The target is bifunctional adenosylcobinamide kinase/adenosylcobinamide-phosphate guanylyltransferase from an unclassified Lysinibacillus.

Target sequence: MHVFIGGAYNGKTAYVTQLLEEQEVAVMNGVIPEVAPACDALIIKNLEHWLIKQNLEEDEVIVKNILTNLKILEEGCQLYIIVTDMGRGVVPMEKQTRLLRDTCGRLYQALFAEAKQVDRIWYGIAERIK

Starting antibody Fv, numbered sequentially along its heavy (H:) and light (L:) chains, with target residues left unprefixed: VH: QVQLQHSGGGLEQPGGSLRISCAASGFPVILDNMSWVRQAPGKGLQWVSTIEGLSGITHYADSVRGRFTVSRDTSKNMVYLQMNSLRVEDTALYYCVKHDEEDSFWGQGTLVTVSS VL: DIQMTQSPATLSVSPGETVTLSCRASQSIKNFVAWYRHKAGQAPMILVSGLVGQISGAPARFSGSGYGTEFTLTITSLQSEDFAVYYCLQTYSRPHTFGQGTKVEVK

The predicted pose of the binder on its target:
């Protein structure tokens, strides 16, 4: 499992797509599939769009279930995860927005622990951080 | 389906204030960058401001910095542009834009007219 | 601020022709350019992202190229809806800035 992280307008998806241009690639946008599609590589992007639909008060269970599902998917294809950097911006005042930011942080830490490689993408430049 | 619905445009005097609004549906505004882009009569497109998704960091064109404030209400899925100390050159059609690296979706715009 | 300079200012062409529009950045923006078509009375439409490739829902006749400071938009087999104003946008550095536009009009 390879993880790519960066802010908006940092070229994350284009970087990964170009890296895999010679392969059969499936892309899941805000969706975690139950079974691996027929492909060489699976890109999962915008996990926060999936997370916002969940009960974020159960974030530890959610993160564990995501990792379990991703490990199953990895058995069927090469897995590439693209996540949005939370940044060091202003702390949100709304409880739901804070819960989402906190849950994303826990998920990203768990993804970084499980990934073989983690790259930070900043304006088209990749920096290996694991 | 992404929809961006504008409200709050109109006529104002120089030095006045106006707030324009953008109601988003089909996506939560907290997850994506939301921008304001304007077009003055007979002119090209000009980026005005952006509020970043999860971080909430705001950015402004130099021509509006200190006078305009972009904000959002994530519970109502709304984006706002508060325009203070209005000038005649702020007269434009103002677009609300959902924009990321690979895609953009534009509302139909709302007209702001500043004249004495 | 990064200045985006488009050329030509106006282009007069016939339907079915292939045209190339140019955009130059005042400093390197790598491939962080986007191209828009703006027809009078409609919202601008994104055609091409500078990350090479087609925008979902955009016509296949539009292609973009360039890296650094020089960028082009190519329109093959120009259609009636393509008589419009075209803008390049840089998203490399804030503030994001548009070029001044190129008007494509019927000959």
């Amino acid at each position: 499992m390879h993880v790519f992280i960066g802010g908006a307008y940092n070229g994350k998806t284009a970087y990964v797509t170009q890296l895999l241009e010679e392969q059969e690639v499936a892309v899941m946008n805000g969706v975690i599939p139950e079974v691996a599609p027929a492909c060489d590589a699976l890109i999962i992007k915008n996990l926060e769009h999936w997370l916002i639909k969940q009960n974020l008060e159960e974030d530890e269970v959610i993160v564990k279930n995501i990792l379990t599902n991703l490990k199953i998917l990895e058995e069927g294809c090469q897995l590439y995860i693209i996540v949005t950097d939370m940044g060091r911006g202003v702390v949100p005042m709304e409880k739901q927005t804070r819960l989402l930011r906190d849950t994303c942080g826990r998920l990203y830490q768990a993804l970084f622990a499980e990934a073989k490689q983690v790259d930070r993408i900043w304006y088209g430049i990749a920096e290996r951080i694991k | 389906q992404v929809q961006l619905q504008h409200s709050g445009g109109g006529l104002e005097q120089p030095g006045g204030s106006l707030r324009i609004s953008c109601a988003a549906s089909g996506f939560p505004v907290i997850l994506d960058n939301m921008s304001w882009v304007r077009q003055a009569p007979g002119k090209g497109l000009q980026w005005v401001s952006t509020i970043e998704g999860l971080s909430g960091i705001t950015h402004y064109a130099d021509s509006v910095r200190g006078r305009f404030t972009v904000s959002r209400d994530t519970s109502k899925n709304m984006v706002y542009l508060q325009m203070n100390s209005l000038r005649v050159e702020d007269t434009a059609l103002y677009y609300c834009v959902k924009h990321d690296e690979e895609d953009s979706f534009w509302g139909q715009g709302t007209l702001v007219t500043v004249s004495s | 601020d990064i200045q985006m300079t488009q050329s030509p200012a106006t282009l007069s062409v016939s339907p079915g022709e292939t045209v190339t529009l140019s955009c130059r950045a005042s400093q390197s923006i790598k491939n962080f350019v986007a191209w828009y078509r703006h027809k009078a009375g409609q919202a601008p439409m994104i055609l091409v992202s500078g990350l090479v490739g087609q925008i979902s829902g955009a016509p296949a006749r539009f292609s973009g190229s360039g890296y650094g400071t020089e960028f082009t938009l190519t329109i093959t087999s120009l259609q009636s809806e393509d008589f419009a104003v075209y803008y390049c946008l840089q998203t490399y550095s804030r503030p994001h800035t548009f070029g001044q536009g190129t008007k494509v009009e019927v000959k």

All structures and outcomes described here are computational predictions, not experimental measurements.

Modeling suggests that, upon mutation of H:His99 to Leu, the binder retains about the same affinity for the target. In CDR-H3, the histidine packs against Tyr9, a target loop residue, and hydrogen bonds to it. Leucine preserves the packing and makes a backbone hydrogen bond to Tyr9, although L:Phe32 loses its own contact with that residue. The imidazole therefore seems replaceable by a nonpolar group of similar size. With no clear gain, the starting design remains the baseline.

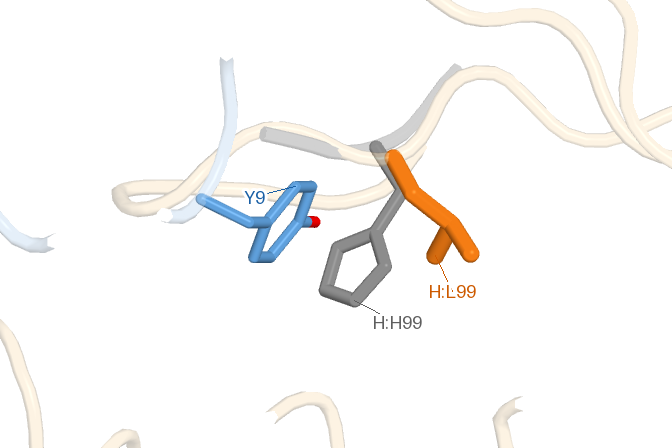
H:His99 to Leu beside Tyr9, with the old side chain in gray, the new one in orange and the target in blue. These views use one predicted model apiece and draw its polar contacts as dashes; the description keeps to bonds found in a majority of the models.

The next mutant changes L:Phe32 to Tyr, and predicted affinity worsens. This CDR-L1 phenylalanine lies against Tyr9, Asn10 and Gly11 and also reaches Tyr123 on a second target loop. The tyrosine mutant yields no reliable bound structure, so its contacts cannot be read. The added hydroxyl may lack either room or a hydrogen-bonding partner between the loops. Phenylalanine is kept.

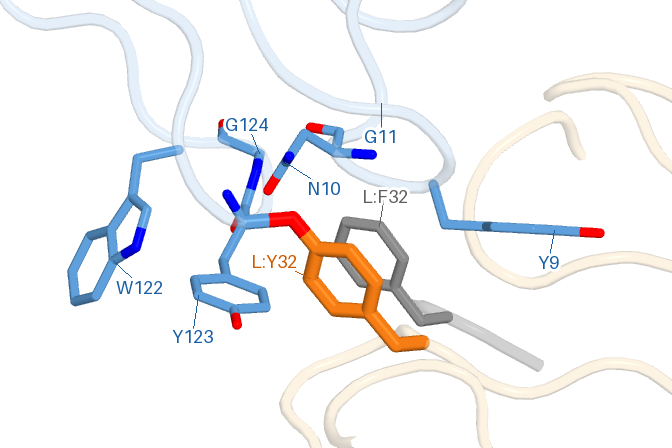
L:Phe32 to Tyr, shown with Tyr9, Asn10, Gly11 and Tyr123.

Introduced into the baseline, H:Asp32 to Leu produces a predicted loss in binding. The aspartate, in CDR-H1, only grazes His49 on a target helix, yet without it the model cannot place the binder with confidence. So marginal a contact does not explain the loss, and the mutation is discarded.

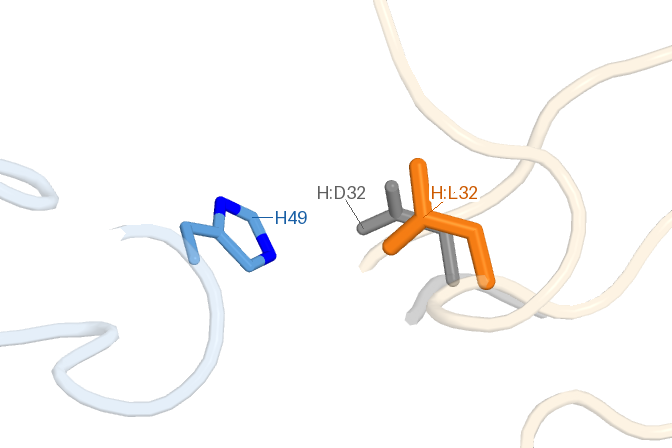
H:Asp32 to Leu next to His49.

Carrying H:Glu101 to Leu, the antibody is expected to bind more weakly than the baseline. This CDR-H3 glutamate packs on Tyr9 and Gly11 and hydrogen bonds to the backbone of Asn10 and Gly11. A carboxylate is well suited to a loop that presents backbone amides, whereas a leucine side chain cannot accept hydrogen bonds. That difference probably explains why the mutant has no convincing binding mode. Glutamate stays.

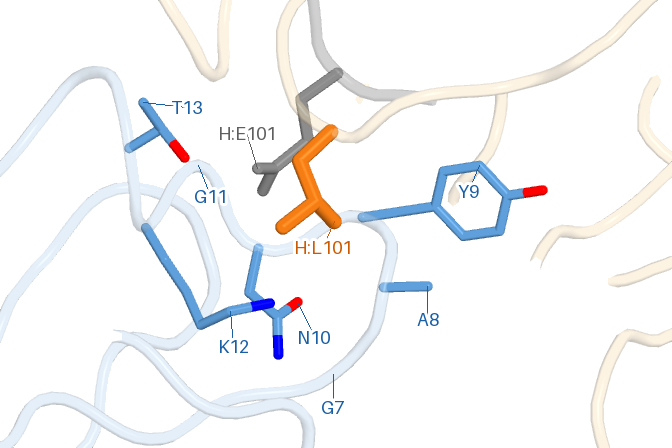
H:Glu101 to Leu against the target segment from Gly7 to Thr13.

Modeling suggests that, upon mutation of H:Asp32 to Asn, the binder loses affinity. The light touch on His49 again gives way to an uncertain complex, although asparagine is polar and nearly the same shape as aspartate. Since both neutral replacements fare worse, the carboxylate itself may matter, whether through attraction to His49 or by supporting the conformation of CDR-H1. The baseline is unchanged.

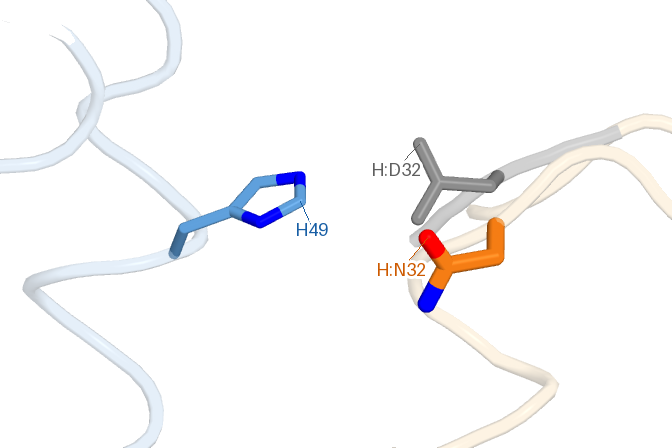
H:Asp32 to Asn next to His49.

In the following mutant, L:Arg94 to Leu, predicted affinity is essentially maintained. Neither residue makes a persistent contact with the target from this CDR-L3 position. Trading a positive charge for a hydrophobic group plausibly matters little when neither is engaged, and the mutation is not carried forward.

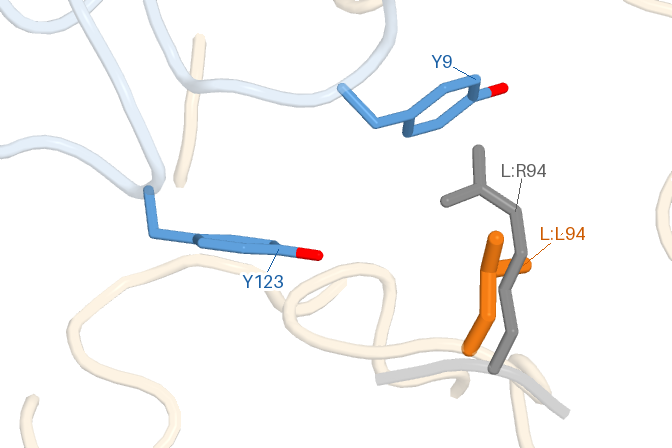
L:Arg94 to Leu, shown with Tyr9 and Tyr123.

Placed in the baseline, L:Phe32 to Leu reduces computed binding. The phenyl ring spans the Tyr9 to Gly11 segment and Tyr123, while the leucine mutant settles into no dependable arrangement on the target. Leucine is hydrophobic but smaller and not flat, so it may be unable to cover both loops. Together with the tyrosine result, this suggests that neither hydrophobicity nor aromaticity alone is sufficient. Phenylalanine is retained.

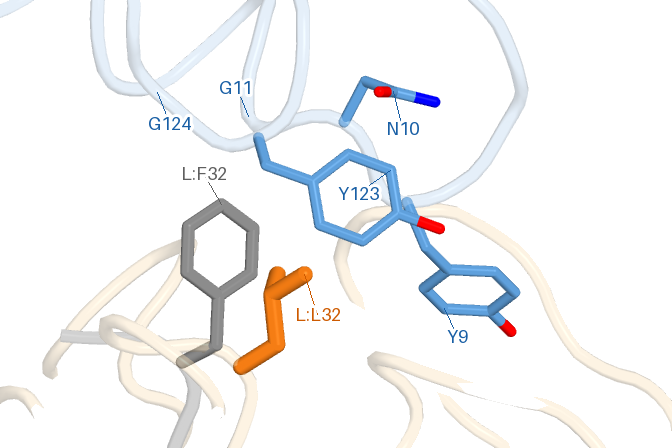
L:Phe32 to Leu among Tyr9, Asn10, Gly11 and Tyr123.

With H:Leu31 to Phe, the antibody is predicted to be a weaker binder than the baseline. The CDR-H1 leucine rests on Glu48, His49 and Ile52 along a target helix. No trustworthy complex emerges with phenylalanine. A likely reading is that the branched aliphatic side chain already fits this surface and a larger, rigid ring crowds it. The mutation is set aside.

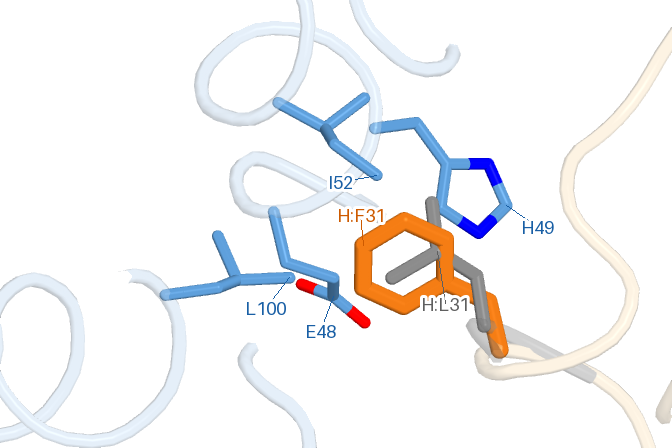
H:Leu31 to Phe facing Glu48, His49, Ile52 and Leu100.

Modeling suggests that, upon mutation of L:Ser93 to Leu, the binder gains affinity. The serine, in CDR-L3, has no lasting contact with the target, whereas leucine just reaches Tyr123. Meanwhile, L:Phe32 ceases to pack on Tyr9. Extra nonpolar surface beside an aromatic ring could help, but the new contact is too faint to account securely for the gain. This mutant becomes the baseline.

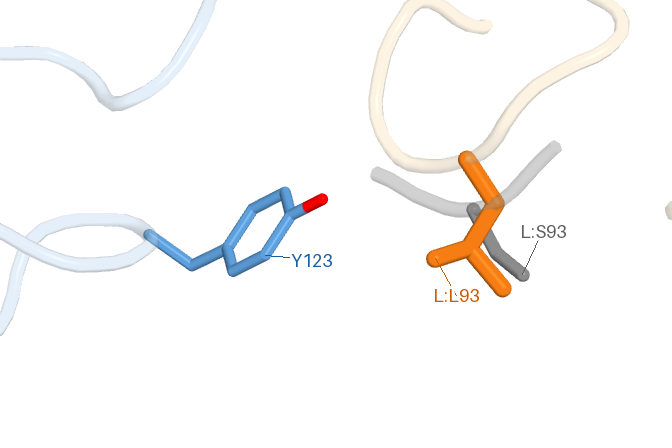
L:Ser93 to Leu near Tyr123.

The next mutation is L:Tyr92 to Gly, and predicted affinity improves greatly. The CDR-L3 tyrosine packs on Tyr123, which glycine hardly contacts, but other residues take up the interaction. In CDR-L1, L:Ser28 gains a backbone hydrogen bond to Tyr123 and L:Lys30 now packs against it. In CDR-H2, H:Leu54 gains a backbone hydrogen bond to Arg101 of the target while losing contact with Glu48. Removing the ring may let Tyr123 settle against CDR-L1, perhaps aided by the flexibility of glycine. The new baseline carries both L:Gly92 and L:Leu93.

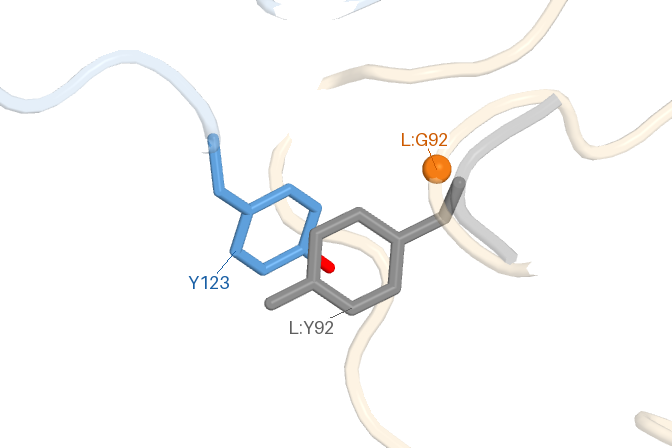
L:Tyr92 to Gly beside Tyr123.

Introduced into this baseline, H:Glu101 to Asp produces a large predicted loss in binding. Here the glutamate hydrogen bonds to the backbone of Tyr9, Asn10 and Gly11. Aspartate keeps the bond and the packing at Tyr9 but loses the bonds to Asn10 and Gly11, and renewed packing of H:Leu54 on Glu48 does not compensate. The charge is unchanged, so the missing methylene appears decisive. Taken with the leucine mutant, this implies a need for both a hydrogen-bond acceptor and the length to deliver it. Glutamate is kept.

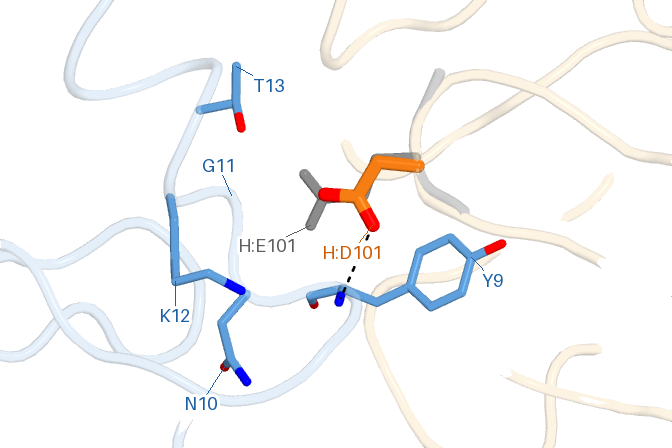
H:Glu101 to Asp along the target segment from Tyr9 to Thr13.

Carrying L:Gly92 to Pro, the antibody is expected to bind far more weakly than the baseline. Proline packs on Tyr123 where glycine only brushes it, and H:Leu54 again meets Glu48. However, L:Arg94 loses a hydrogen bond that it makes to the backbone of Ala8 in the current baseline. The constrained proline backbone may reshape CDR-L3. Both tyrosine and proline touch Tyr123 more than glycine does and both fare much worse, which suggests that space or flexibility is worth more here than direct contact. Glycine stays.

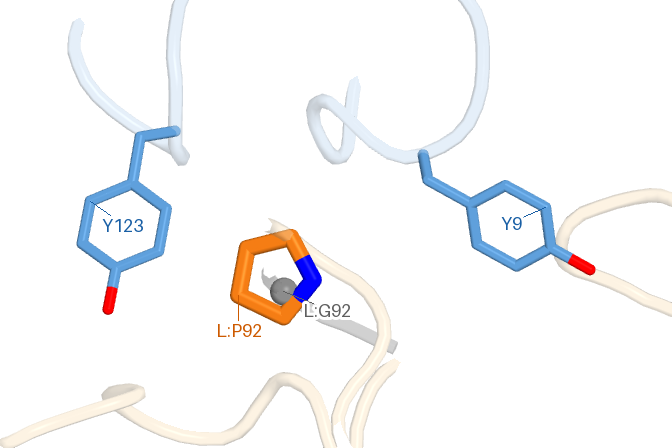
L:Gly92 to Pro, shown with Tyr9 and Tyr123.

Modeling suggests that, upon mutation of L:Leu51 to Asn, the binder loses affinity. This CDR-L2 leucine packs on Ala14 in a target helix, while asparagine makes only glancing contact with Gly11 and Ala14. H:Glu101 also loses its hydrogen bonds to the backbone of Tyr9 and Asn10, although H:Leu54 regains Glu48. A polar amide is a poor partner for an alanine methyl group, and the looser packing may unsettle the adjacent hydrogen bonds. The mutation is not adopted.

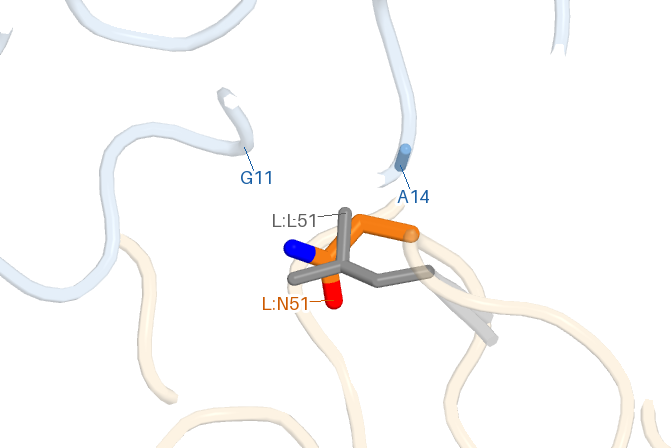
L:Leu51 to Asn near Gly11 and Ala14.

Another mutant changes L:Phe32 to Trp, and predicted affinity worsens sharply. In the baseline, the phenylalanine contacts Asn10, Gly11 and Tyr123, but with tryptophan the position of the antibody on the target becomes uncertain. The indole is probably too bulky for the space between the loops. Larger, smaller and more polar side chains have all done worse, pointing to a close fit around the phenyl ring, which remains in place.

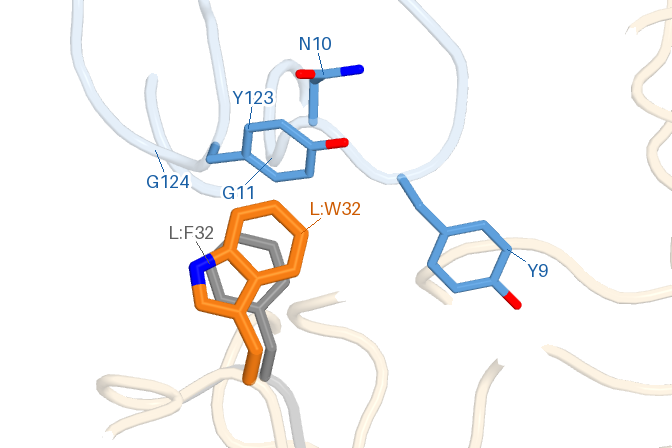
L:Phe32 to Trp among Tyr9, Asn10, Gly11, Tyr123 and Gly124.

Placed in the baseline, H:Asp100 to Glu causes a large drop in computed binding. Both residues make a backbone hydrogen bond to Tyr9 from CDR-H3, and the mutant even adds packing of L:Phe32 on Gly124. These contacts do not explain the drop. The longer side chain may disturb the loop or put its charge in an unfavorable place, and the mutation is discarded.

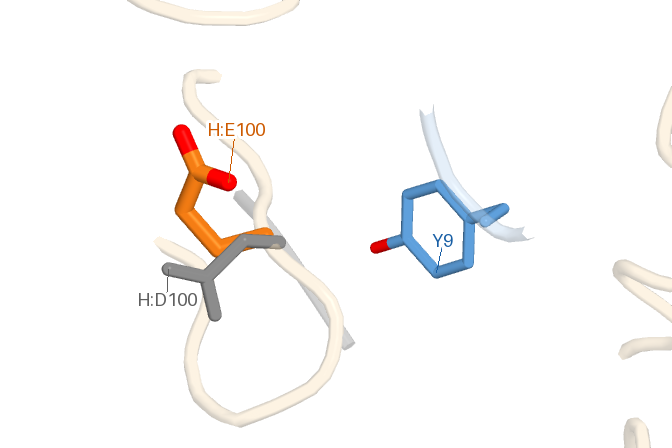
H:Asp100 to Glu beside Tyr9.

With H:Asp100 to Asn, the antibody is predicted to be a stronger binder than the baseline. The backbone hydrogen bond to Tyr9 again persists, so the contacts offer no direct explanation. Asparagine keeps the length of aspartate while removing its charge, which might ease repulsion from the neighboring H:Glu101 and H:Glu102 or lower the cost of burial. Alongside the glutamate result, this suggests that a short, neutral side chain suits the position. The mutation is carried forward.

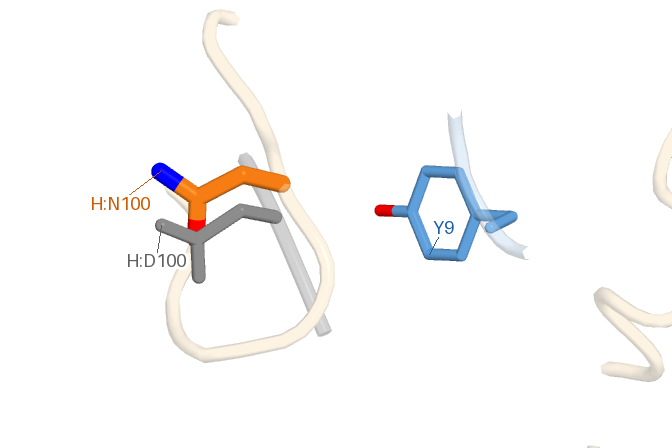
H:Asp100 to Asn beside Tyr9.

The best design overall combines L:Ser93 to Leu, L:Tyr92 to Gly and H:Asp100 to Asn. It has a confidently modeled interface and is predicted to bind far better than the starting antibody.

Final sequence: VH: QVQLQHSGGGLEQPGGSLRISCAASGFPVILDNMSWVRQAPGKGLQWVSTIEGLSGITHYADSVRGRFTVSRDTSKNMVYLQMNSLRVEDTALYYCVKHNEEDSFWGQGTLVTVSS VL: DIQMTQSPATLSVSPGETVTLSCRASQSIKNFVAWYRHKAGQAPMILVSGLVGQISGAPARFSGSGYGTEFTLTITSLQSEDFAVYYCLQTGLRPHTFGQGTKVEVK

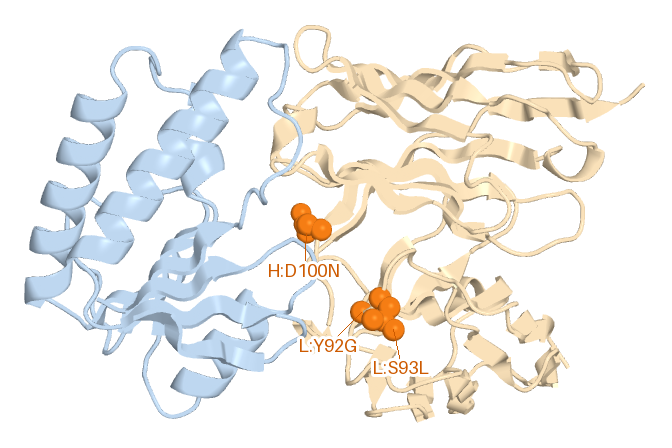
The whole final complex, with the target in pale blue, the binder in pale orange and the side chains that differ from the start as orange spheres.

The predictions favor a binder built around the target loop from Ala8 to Gly11. Its backbone calls for the full reach of a glutamate at H:101, ideally next to a short, neutral asparagine at H:100. Tyr9 is held by L:Thr91, L:His96 and H:His99, where leucine is also tolerated. L:Arg94, dispensable in the starting design, hydrogen bonds to the Ala8 backbone in the final one. At Tyr123, the models prefer phenylalanine at L:32, glycine at L:92 and leucine at L:93, an arrangement in which L:Ser28 and L:Lys30 also engage the target.

The target helices are best met by leucines among the residues tried, with H:Leu31 on Glu48, His49 and Ile52, and L:Leu51 on Ala14. Aspartate is preferred at H:32 despite its marginal contact. The packing of H:Leu54 on Met86 and Leu100 and the salt bridge from H:Glu102 to Lys45 also contribute to the modeled interface, though neither binder position was varied. The changes that the predictions disfavor are resizing or hydroxylating L:Phe32, placing tyrosine or proline at L:92, shortening or removing the H:101 carboxylate, lengthening H:100 to glutamate, neutralizing H:Asp32, putting a phenyl ring at H:31 and making L:51 polar.